# Reading a nanobody interface on a nucleotidyltransferase domain

One tyrosine dominates this site. Several side chains of the binder gather on it, some greasy, some charged, and a patch of acidic residues lies close by. The target is a polymerase beta nucleotidyltransferase domain-containing protein from Candidatus Wolfebacteria. The binder is a nanobody, a single antibody domain that makes its contacts mostly through three loops, CDR1, CDR2 and CDR3.

Every structure and every outcome below is computed; none has been measured.

Target sequence: MDEALIILFGSRAKGTARESSDFDVAVLKDHPIDYFGSEFGDMLRFMSEKFHMPYDRIDLVDLFDASPLLWHEAATHGKLLQGIEGQFVGFKIRAWKRFMGAQKLYRMRFTHLAEKMKTFT

Starting nanobody: QVQLAETGGGLVQPGGARTLSCAASESISRFQFLGWYRQAPGKPRELVAEILNNGYTKYGDSLKGRFTISRDNAANTVNLQMNNLAPEDTALYYCNARRRRYRYVDDYWGQGTQVTVSS

A model of the two together, with the target as the first chain:
């Protein structure tokens, strides 16, 4: 827990949340969260008590193997709830690099497909 | 589709005890939240008890001390032990199982089992 990044994101971080909205909480650790073991429940209780969130309203998101898009969502408007500030900055830089790389790859694939379509006519 | 089946309801005298059981069509280990709710006629559904996958339990405000939720992994059931039942405990009791994912919840309910407390 004390070595994890814990990031509030989504509507509550953007200031667009309603009272009924869930709390989108992203976690980045050095291992994936065991959602079906005790770690998940322990994390919910910890967050509920420390950050005063109803545990049944916490939408816990594991960033360990998450997509570039999910990293981007957590990084762009995310607010650090717990963790080392320098590691959070590093996370945001990596999230941006992963997002740009993914966009570049998609553009390369589109261009290649477009060129192949020309050779069929 | 996950199915939940409640058993153990029926007529009980005041001061009596009863155990409700909920069988699931898939392993209960696949849910982070398992619980019991109840609804009396003309009232909203309310939490009776909930158990998390780490063993933490939460009870409705007026139910503490009389009711106990437990899970039985071998039988694949979630159980509610109810003691010292009173007429205000008369309700339709529902089993609930939830699995949270980013941005949405898989939320499953049983059909309910009636518990009626009367002399």
């Amino acid at each position: 827990m004390d070595e994890a990044l814990i990031i509030l994101f989504g509507s509550r971080a953007k200031g667009t949340a309603r009272e009924s909205s869930d709390f989108d909480v992203a976690v980045l650790k050095d291992h994936p969260i065991d959602y079906f073991g005790s770690e998940f429940g322990d994390m919910l209780r910890f967050m509920s008590e420390k950050f005063h969130m109803p545990y049944d309203r916490i939408d816990l998101v594991d960033l360990f193997d998450a997509s570039p898009l999910l990293w981007h969502e957590a990084a762009t408007h995310g607010k650090l709830l717990q963790g080392i500030e320098g590691q959070f900055v590093g996370f945001k830089i990596r999230a941006w690099k992963r997002f740009m790389g993914a966009q570049k790859l998609y553009r390369m694939r589109f261009t290649h497909l477009a060129e192949k379509m020309k050779t069929f006519t | 589709q996950v199915q939940l089946a409640e058993t153990g309801g029926g007529l009980v005298q005041p001061g009596g005890a009863r155990t409700l059981s909920c069988a699931a069509s898939e392993s209960i280990s696949r849910f982070q939240f398992l619980g019991w709710y109840r609804q009396a006629p003309g009232k909203p559904r309310e939490l009776v008890a909930e158990i998390l996958n780490n063993g933490y339990t939460k009870y409705g405000d007026s139910l503490k001390g009389r009711f106990t939720i437990s899970r039985d992994n071998a039988a694949n059931t979630v159980n509610l032990q109810m003691n010292n039942l009173a007429p205000e405990d008369t309700a339709l009791y529902y089993c609930n199982a939830r699995r949270r994912r980013y941005r949405y919840v898989d939320d499953y309910w049983g059909q309910g089992t009636q518990v009626t407390v009367s002399s």

Residues are numbered sequentially along each chain, not by an antibody scheme. The tyrosine is the target's Tyr55. In the starting model, the binder's Phe33, Glu50, Leu52, Tyr56 and Lys58 all touch it. Asn53 and Asn54 in CDR2 hydrogen-bond to the target around Gly37, Gly41 and Asp42, while CDR3 brings arginines towards the acidic patch. Each round tests one or two swaps on the best design so far, and a swap is kept only if the result is predicted to be better.

## Round 1: Glu50→Val and Arg100→Gln

This is the Glu50→Val, Arg100→Gln variant of the starting design, and its predicted binding is far weaker. The start remains the best design so far. Glu50, in CDR2, hydrogen-bonds to the target's Tyr55 and lies against it. Arg100, in CDR3, forms a salt bridge with Asp22 and hydrogen-bonds to the backbone of Asp56 and Ile58. With both changed, the model finds no placement it trusts. Each swap removes a charge, and valine's side chain cannot hydrogen-bond, which probably hurts, but the pair doesn't show which loss matters more.

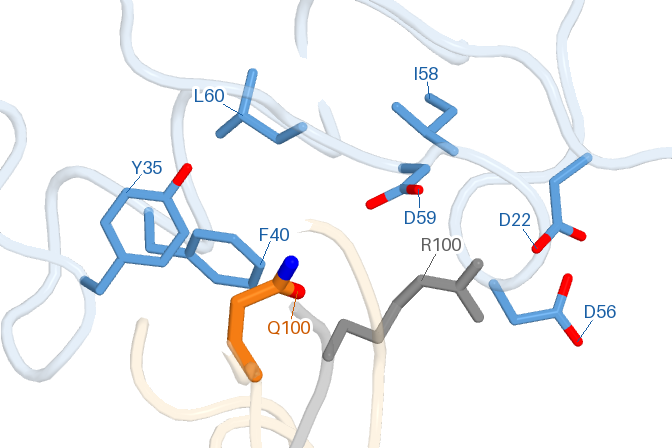
Binder Arg100→Gln laid onto the earlier design's pose, with the old side chain in gray, the new one in orange, and target residues including Asp22, Asp56, Ile58 and Asp59 in blue. Only one of the repeated predictions is pictured each time, with dashes for its possible hydrogen bonds; the discussion ignores those that don't recur across predictions.

## Round 2: Arg30→Ile

Judged against the best design so far, the Arg30→Ile variant's predicted hold on the target is looser. The swap is dropped. Arg30 sits in CDR1 and makes only a slight contact with the target's Phe36. The isoleucine version has no reliable pose, so there is no new contact to read. A greasy residue near a phenylalanine sounds reasonable, and so little contact at the start doesn't explain the loss.

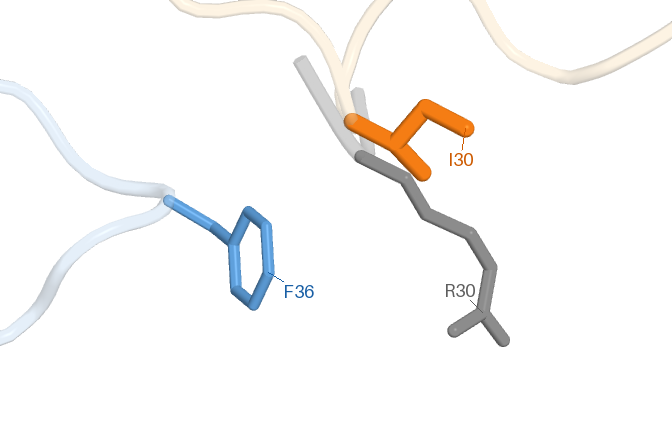
Binder Arg30→Ile, shown with the target's Phe36.

## Round 3: Arg101→Ile

If we introduce Arg101→Ile, what we should see is tighter binding, according to the prediction. This swap is carried forward, so the best design so far now has Ile101. In CDR3, the old arginine only grazes the target's Asp59. The isoleucine instead rests against Phe36. A likely reason is that a greasy side chain suits an aromatic neighbor better than a charged one making little use of its charge.

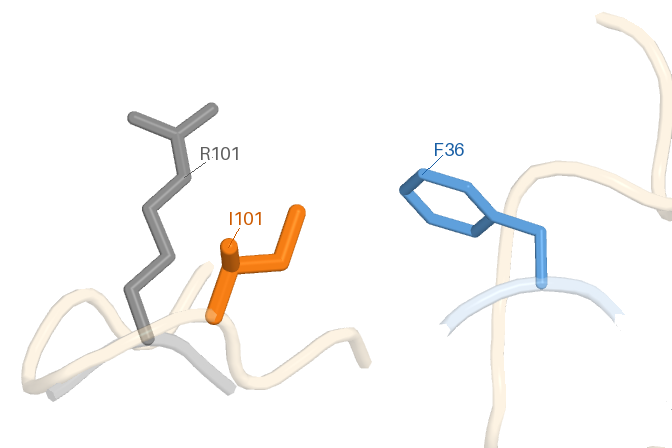
Binder Arg101→Ile, shown with the target's Phe36.

## Round 4: Ser29→Ala and Ile101→Pro

Now, when it comes to Ser29→Ala with Ile101→Pro, predicted binding gets much worse. Neither swap is kept. Ser29, in CDR1, has a slight contact with the target's Phe36, and Ile101 packs against that same ring. The model gives no dependable position for either replacement. Proline is also nonpolar, but it stiffens the backbone, which may not suit this loop. Because the swaps came together, the damage can't be assigned to one of them.

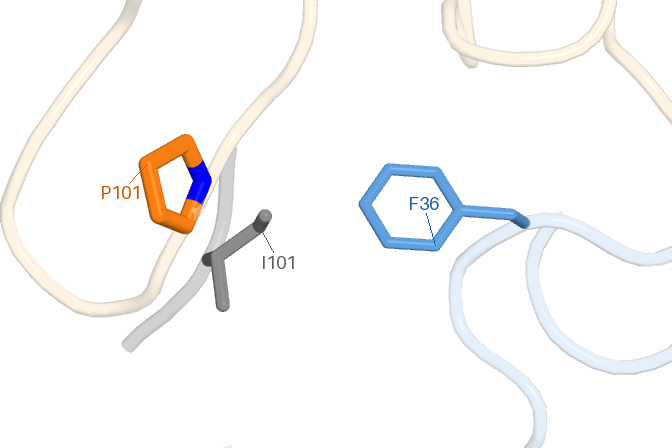
Binder Ile101→Pro, shown with the target's Phe36.

## Round 5: Asn54→Gln

The next variant is Asn54→Gln, and its binding is predicted to be far weaker than that of the best design so far, which stays unchanged. Asn54 sits in CDR2, touching the target's Ser38, Gly41 and Asp42. Its side chain hydrogen-bonds to the backbone of Gly41 and to Asp42. Glutamine carries the same amide group on a longer chain, yet its pose can't be trusted. The extra length is the probable problem, since the chemistry at the tip is unchanged.

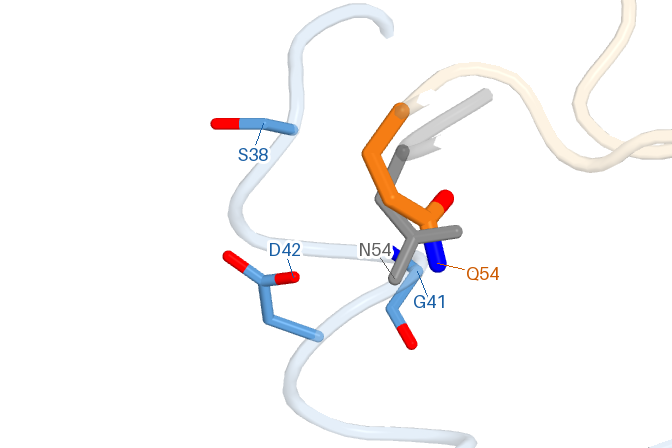
Binder Asn54→Gln, shown with the target's Ser38, Gly41 and Asp42.

## Round 6: Leu52→Phe

Against the best design so far, the Leu52→Phe variant's hold is predicted to be much looser, so leucine stays. Leu52, in CDR2, packs on the target's Tyr55. Phenylalanine is also greasy and could in principle stack with a tyrosine, but no clear pose emerges. The bulkier ring may simply be too large for this spot.

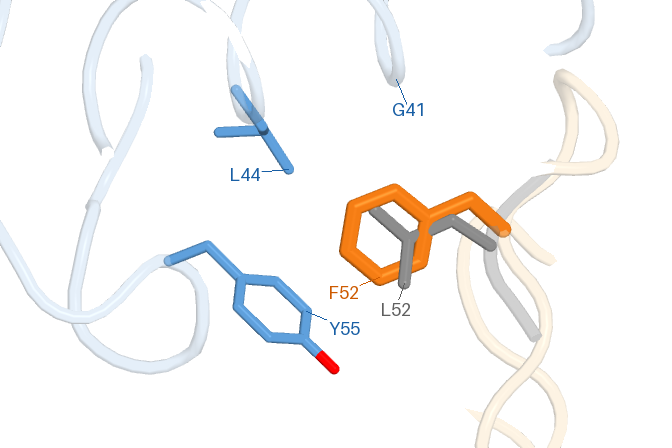
Binder Leu52→Phe, shown with the target's Gly41, Leu44 and Tyr55.

## Round 7: Tyr56→Ser and Arg100→Gly

If we introduce Tyr56→Ser and Arg100→Gly together, the prediction is much looser binding. Both are discarded. Tyr56, in CDR2, packs on the target's Arg45 and Tyr55. Arg100 now pairs with Asp22 and lies against Asp59. Serine is small and glycine has no side chain beyond a hydrogen, so the likely cost is lost surface and lost charge. The variant's pose is too uncertain to show how that cost divides.

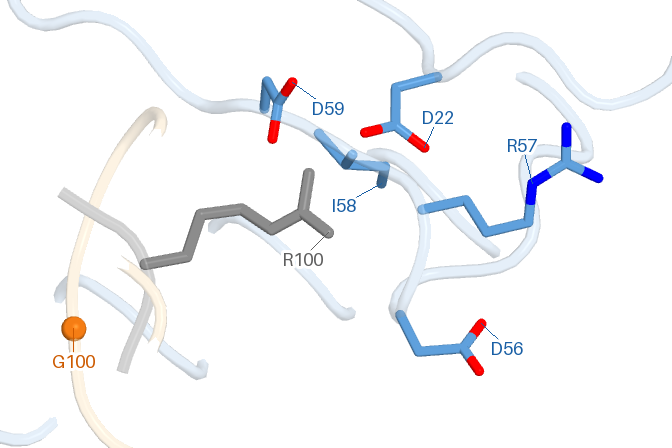
Binder Arg100→Gly, shown with the target's Asp22, Asp56, Arg57, Ile58 and Asp59.

## Round 8: Leu52→Phe and Tyr102→Phe

With Leu52→Phe and Tyr102→Phe, predicted binding to the target gets much worse, and the best design so far stands. Leu52 again leaves its place on the target's Tyr55 to a phenylalanine. Tyr102, in CDR3, packs on Val61 and Leu70, and its swap removes only a hydroxyl. The model has no firm pose for the pair. Leu52→Phe was already this harmful alone, so the round says little about Tyr102.

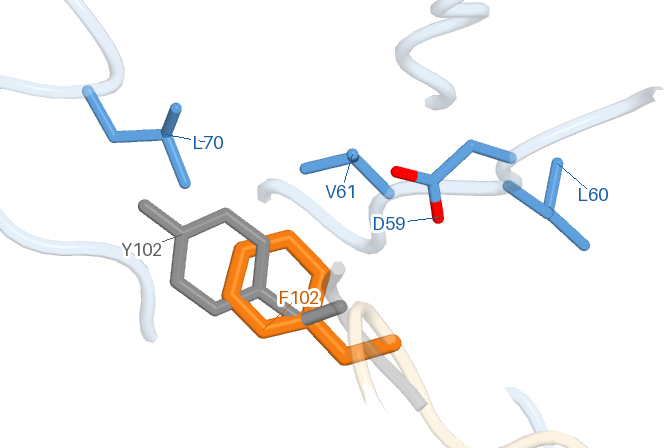
Binder Tyr102→Phe, shown with the target's Asp59, Leu60, Val61 and Leu70.

## Round 9: Arg100→Lys

This is the Arg100→Lys variant, and its predicted binding is about on par with that of the best design so far. With no gain, the swap isn't carried forward. The arginine's salt bridge with the target's Asp22 gives way to one between lysine and Asp59. Lysine also hydrogen-bonds to the backbone of Asp56 and Ile58. Both side chains are positively charged, which probably explains why the acidic patch accepts either.

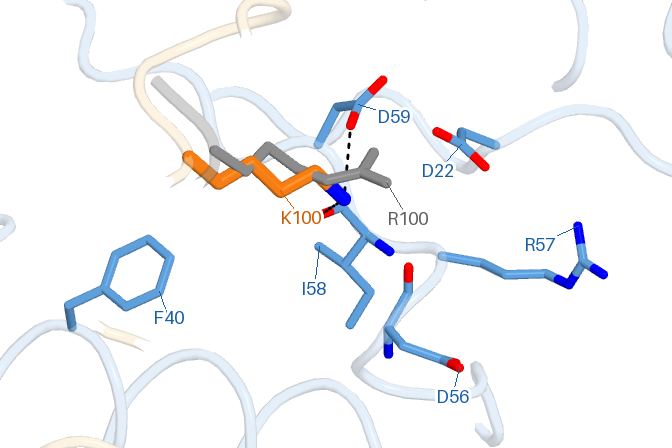
Binder Arg100→Lys, shown with target residues including Asp22, Asp56, Ile58 and Asp59.

## Round 10: Arg100→Phe and Arg103→Gly

Judged against the best design so far, the variant with Arg100→Phe and Arg103→Gly is predicted to hold on far more loosely. Both arginines stay. Arg100 pairs with the target's Asp22 and packs on Asp59. Arg103, also in CDR3, forms a salt bridge with Glu73, and its backbone hydrogen-bonds to Asp59. The replacements lack a credible pose. Taking two positive charges from an acidic area is a plausible cause, though the two effects remain tangled.

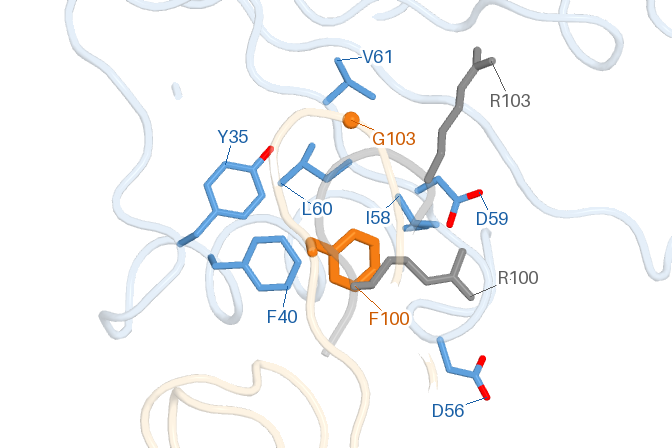
Binder Arg100→Phe and Arg103→Gly, shown with target residues including Asp56, Ile58, Asp59 and Val61.

## Round 11: Asn54→Asp

If we introduce Asn54→Asp, the model expects much looser binding, and asparagine is retained. Here the new contacts can be read. Aspartate still touches the target's Ser38 and Gly41, hydrogen-bonds to the backbone of Asp42, and gains a salt bridge with Arg45. But it also puts a negative charge close to that of Asp42, where asparagine had made a hydrogen bond. That repulsion probably outweighs the new salt bridge.

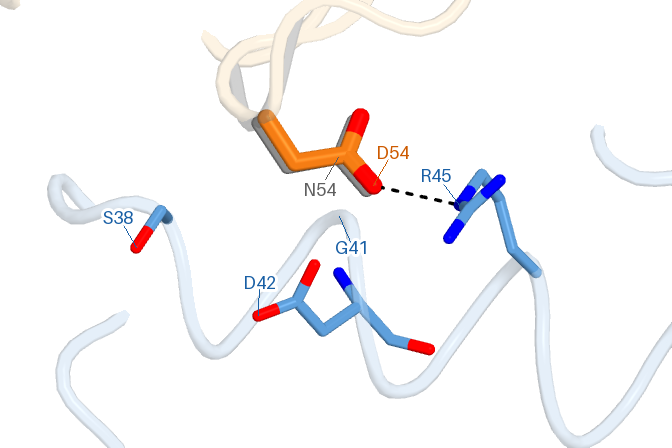
Binder Asn54→Asp, shown with the target's Ser38, Gly41, Asp42 and Arg45.

## Round 12: Leu52→Ile and Arg98→Tyr

When it comes to Leu52→Ile with Arg98→Tyr, predicted binding gets much worse, and neither swap survives. Leu52 packs on the target's Tyr55, while Arg98, in CDR3, has only a marginal contact with Asp56. The model can't place the new residues with confidence. Isoleucine matches leucine in size and greasiness but branches differently, so shape could matter here. The tyrosine might equally be to blame.

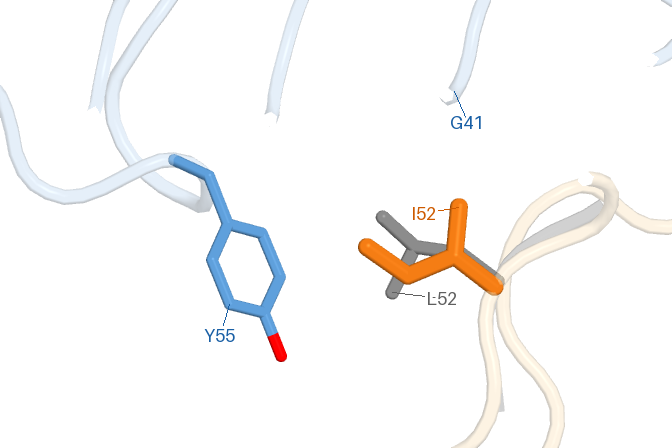
Binder Leu52→Ile, shown with the target's Gly41 and Tyr55.

## Round 13: Phe33→Trp

Next comes the Phe33→Trp variant, with predicted binding far weaker than that of the best design so far. Phenylalanine keeps its place. Phe33, in CDR1, packs on the target's Phe40, Leu44 and Tyr55. Tryptophan still reaches Phe40 and Leu44 but no longer touches Tyr55. The larger ring system is probably a poorer fit in this position.

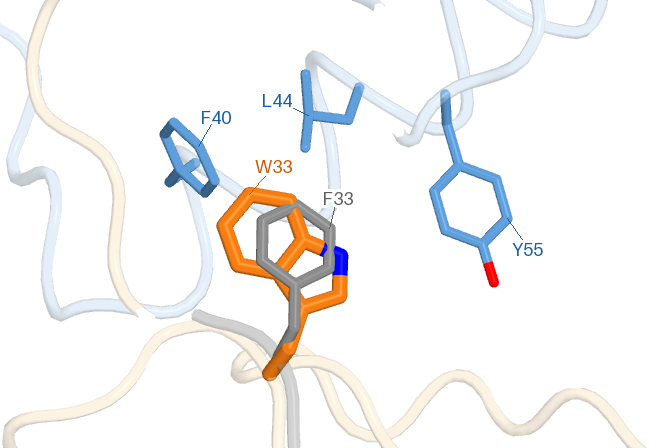
Binder Phe33→Trp, shown with the target's Phe40, Leu44 and Tyr55.

## Round 14: Tyr56→Trp

Set beside the best design so far, the Tyr56→Trp variant is predicted to hold the target more firmly. Trp56 is carried forward alongside Ile101. Like the tyrosine before it, the tryptophan packs on the target's Arg45 and Tyr55. Elsewhere, the binder's Leu52 now also packs on Leu44, and Tyr102 on Asp59. The broader aromatic surface is a likely source of the gain.

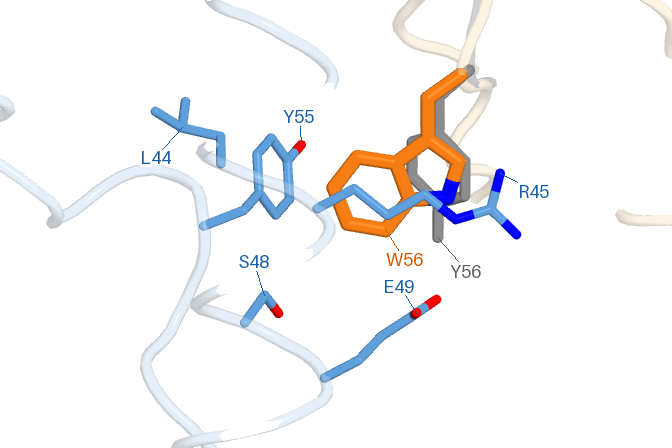
Binder Tyr56→Trp, shown with target residues including Leu44, Arg45 and Tyr55.

## Round 15: Leu52→Tyr and Asn54→Asp

If we introduce Leu52→Tyr and Asn54→Asp, the predicted result is much looser binding, and both are rejected. Leu52 packs on the target's Leu44 and Tyr55. Asn54 still holds the backbone of Gly41 and the side chain of Asp42. No convincing pose appears for the pair. Asn54→Asp was just as damaging alone in an earlier design, so it may account for much of this, leaving Leu52→Tyr unjudged.

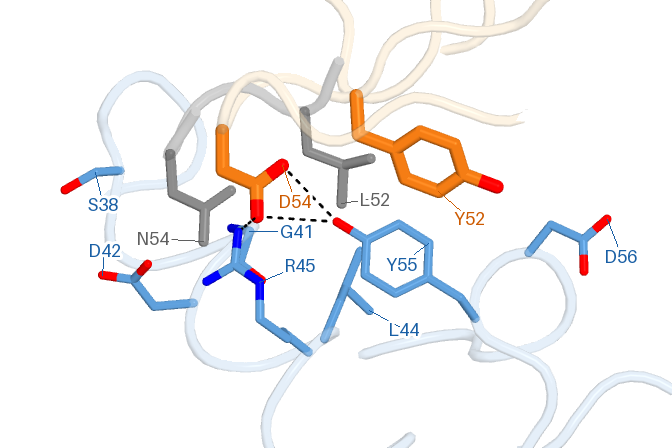
Binder Leu52→Tyr and Asn54→Asp, shown with target residues including Gly41, Asp42, Leu44 and Tyr55.

## Round 16: Asn53→Lys and Tyr102→Asp

With Asn53→Lys and Tyr102→Asp, binding is predicted to get much worse, so the best design so far is unchanged. Asn53, in CDR2, hydrogen-bonds to the backbone of the target's Tyr35, Gly37 and Gly41 and packs on Phe40. Tyr102 packs on Phe9, Asp59, Val61 and Leu70. The variant's pose is unreliable. Aspartate would bring a negative charge to a largely greasy area that also holds Asp59, a probable handicap, but the lysine's share is unknown.

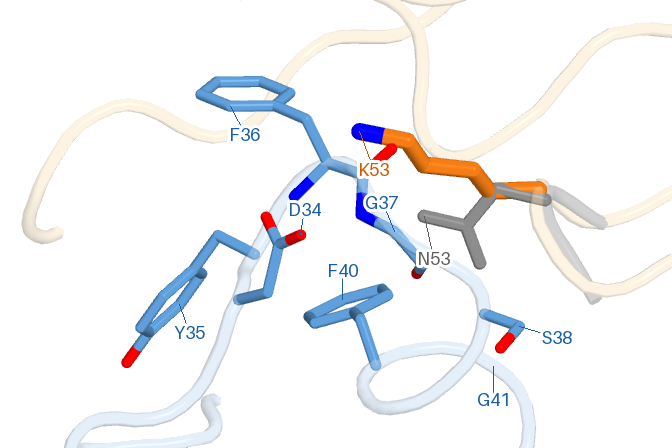
Binder Asn53→Lys laid onto the earlier design's pose, shown with target residues including Tyr35, Gly37, Phe40 and Gly41.

## Round 17: Gln32→Asn and Arg100→Lys

This is the Gln32→Asn, Arg100→Lys variant, and its predicted binding is stronger than that of the best design so far. Both swaps are carried forward. Asn32, in CDR1, keeps glutamine's contacts: a hydrogen bond to the backbone of the target's Tyr35, and packing on Phe36 and Phe40. Lys100 gives up Asp22 but keeps its salt bridge with Asp59 and its hydrogen bond to the backbone of Ile58. Around them, Asn53 gains contact with Phe36 and Gly37, and Ile101 with Tyr35, while Arg103 loses its salt bridge with Glu73. Arg100→Lys alone made little difference before Trp56 was present, so Gln32→Asn may contribute, but the pair leaves that open.

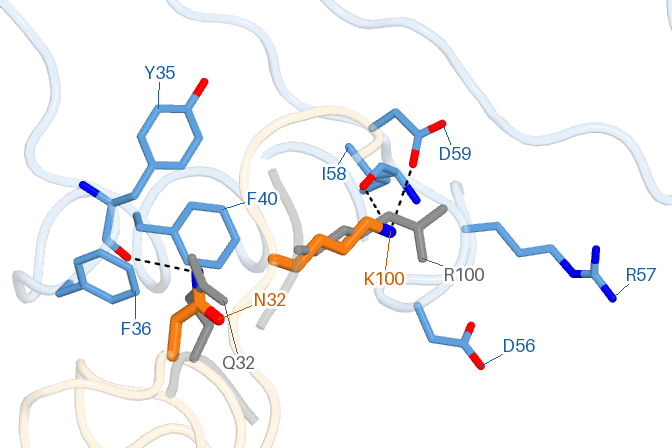
Binder Gln32→Asn and Arg100→Lys, shown with target residues including Tyr35, Phe36, Phe40, Ile58 and Asp59.

## The best design overall

The round 17 design is the overall best, and it is predicted to bind far better than the start. It differs by Gln32→Asn, Tyr56→Trp, Arg100→Lys and Arg101→Ile. In its model, Arg103 forms a salt bridge with the target's Asp24.

Best design: QVQLAETGGGLVQPGGARTLSCAASESISRFNFLGWYRQAPGKPRELVAEILNNGWTKYGDSLKGRFTISRDNAANTVNLQMNNLAPEDTALYYCNARRKIYRYVDDYWGQGTQVTVSS

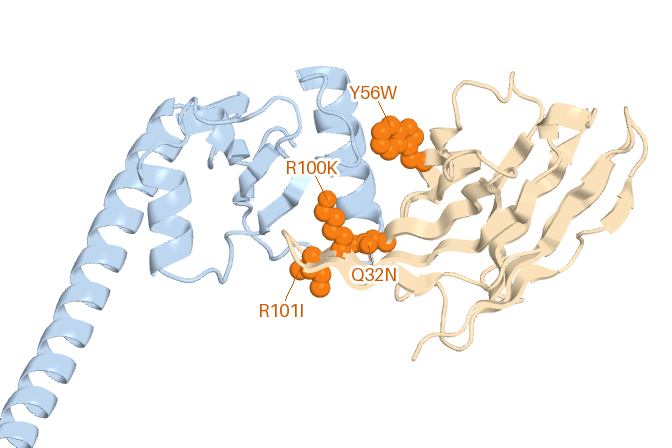
The whole modelled complex, with the target in pale blue, the nanobody in pale orange, and the side chains that differ from the start as orange spheres.

## What this target wants from a binder

The predictions favor a greasy, closely fitted cluster around the target's Tyr55. Position 33 wants phenylalanine rather than the larger tryptophan. Position 52 wants leucine: phenylalanine fails alone, while isoleucine and tyrosine fail only in company, so the case against them is weaker. Position 56 rewards a broad aromatic, with tryptophan ahead of tyrosine.

Beside that cluster, the predictions favor short, neutral, polar side chains. Asparagine at 54 is the clearest case, since both a longer amide and an acid are costly there. Asparagine also serves well at 53 and 32, though the evidence at those positions comes from paired swaps.

Facing the acidic patch, position 100 appears to want a positive charge. Lysine and arginine both work, while glutamine, glycine and phenylalanine all appear in poor designs, each with a second swap. Arg103 may help in the same way. Next door, position 101 favors a greasy isoleucine against Phe36, and proline there is doubtful. Tyr102 is best left alone until its swaps are tested singly.

What to avoid, then, is added negative charge near Asp42 or Asp59, extra bulk at 33 or 52, and loss of positive charge at 100. Small contacts deserve care too: Arg30 barely meets the target, yet replacing it with isoleucine is predicted to weaken binding, for reasons the model's contacts don't reveal.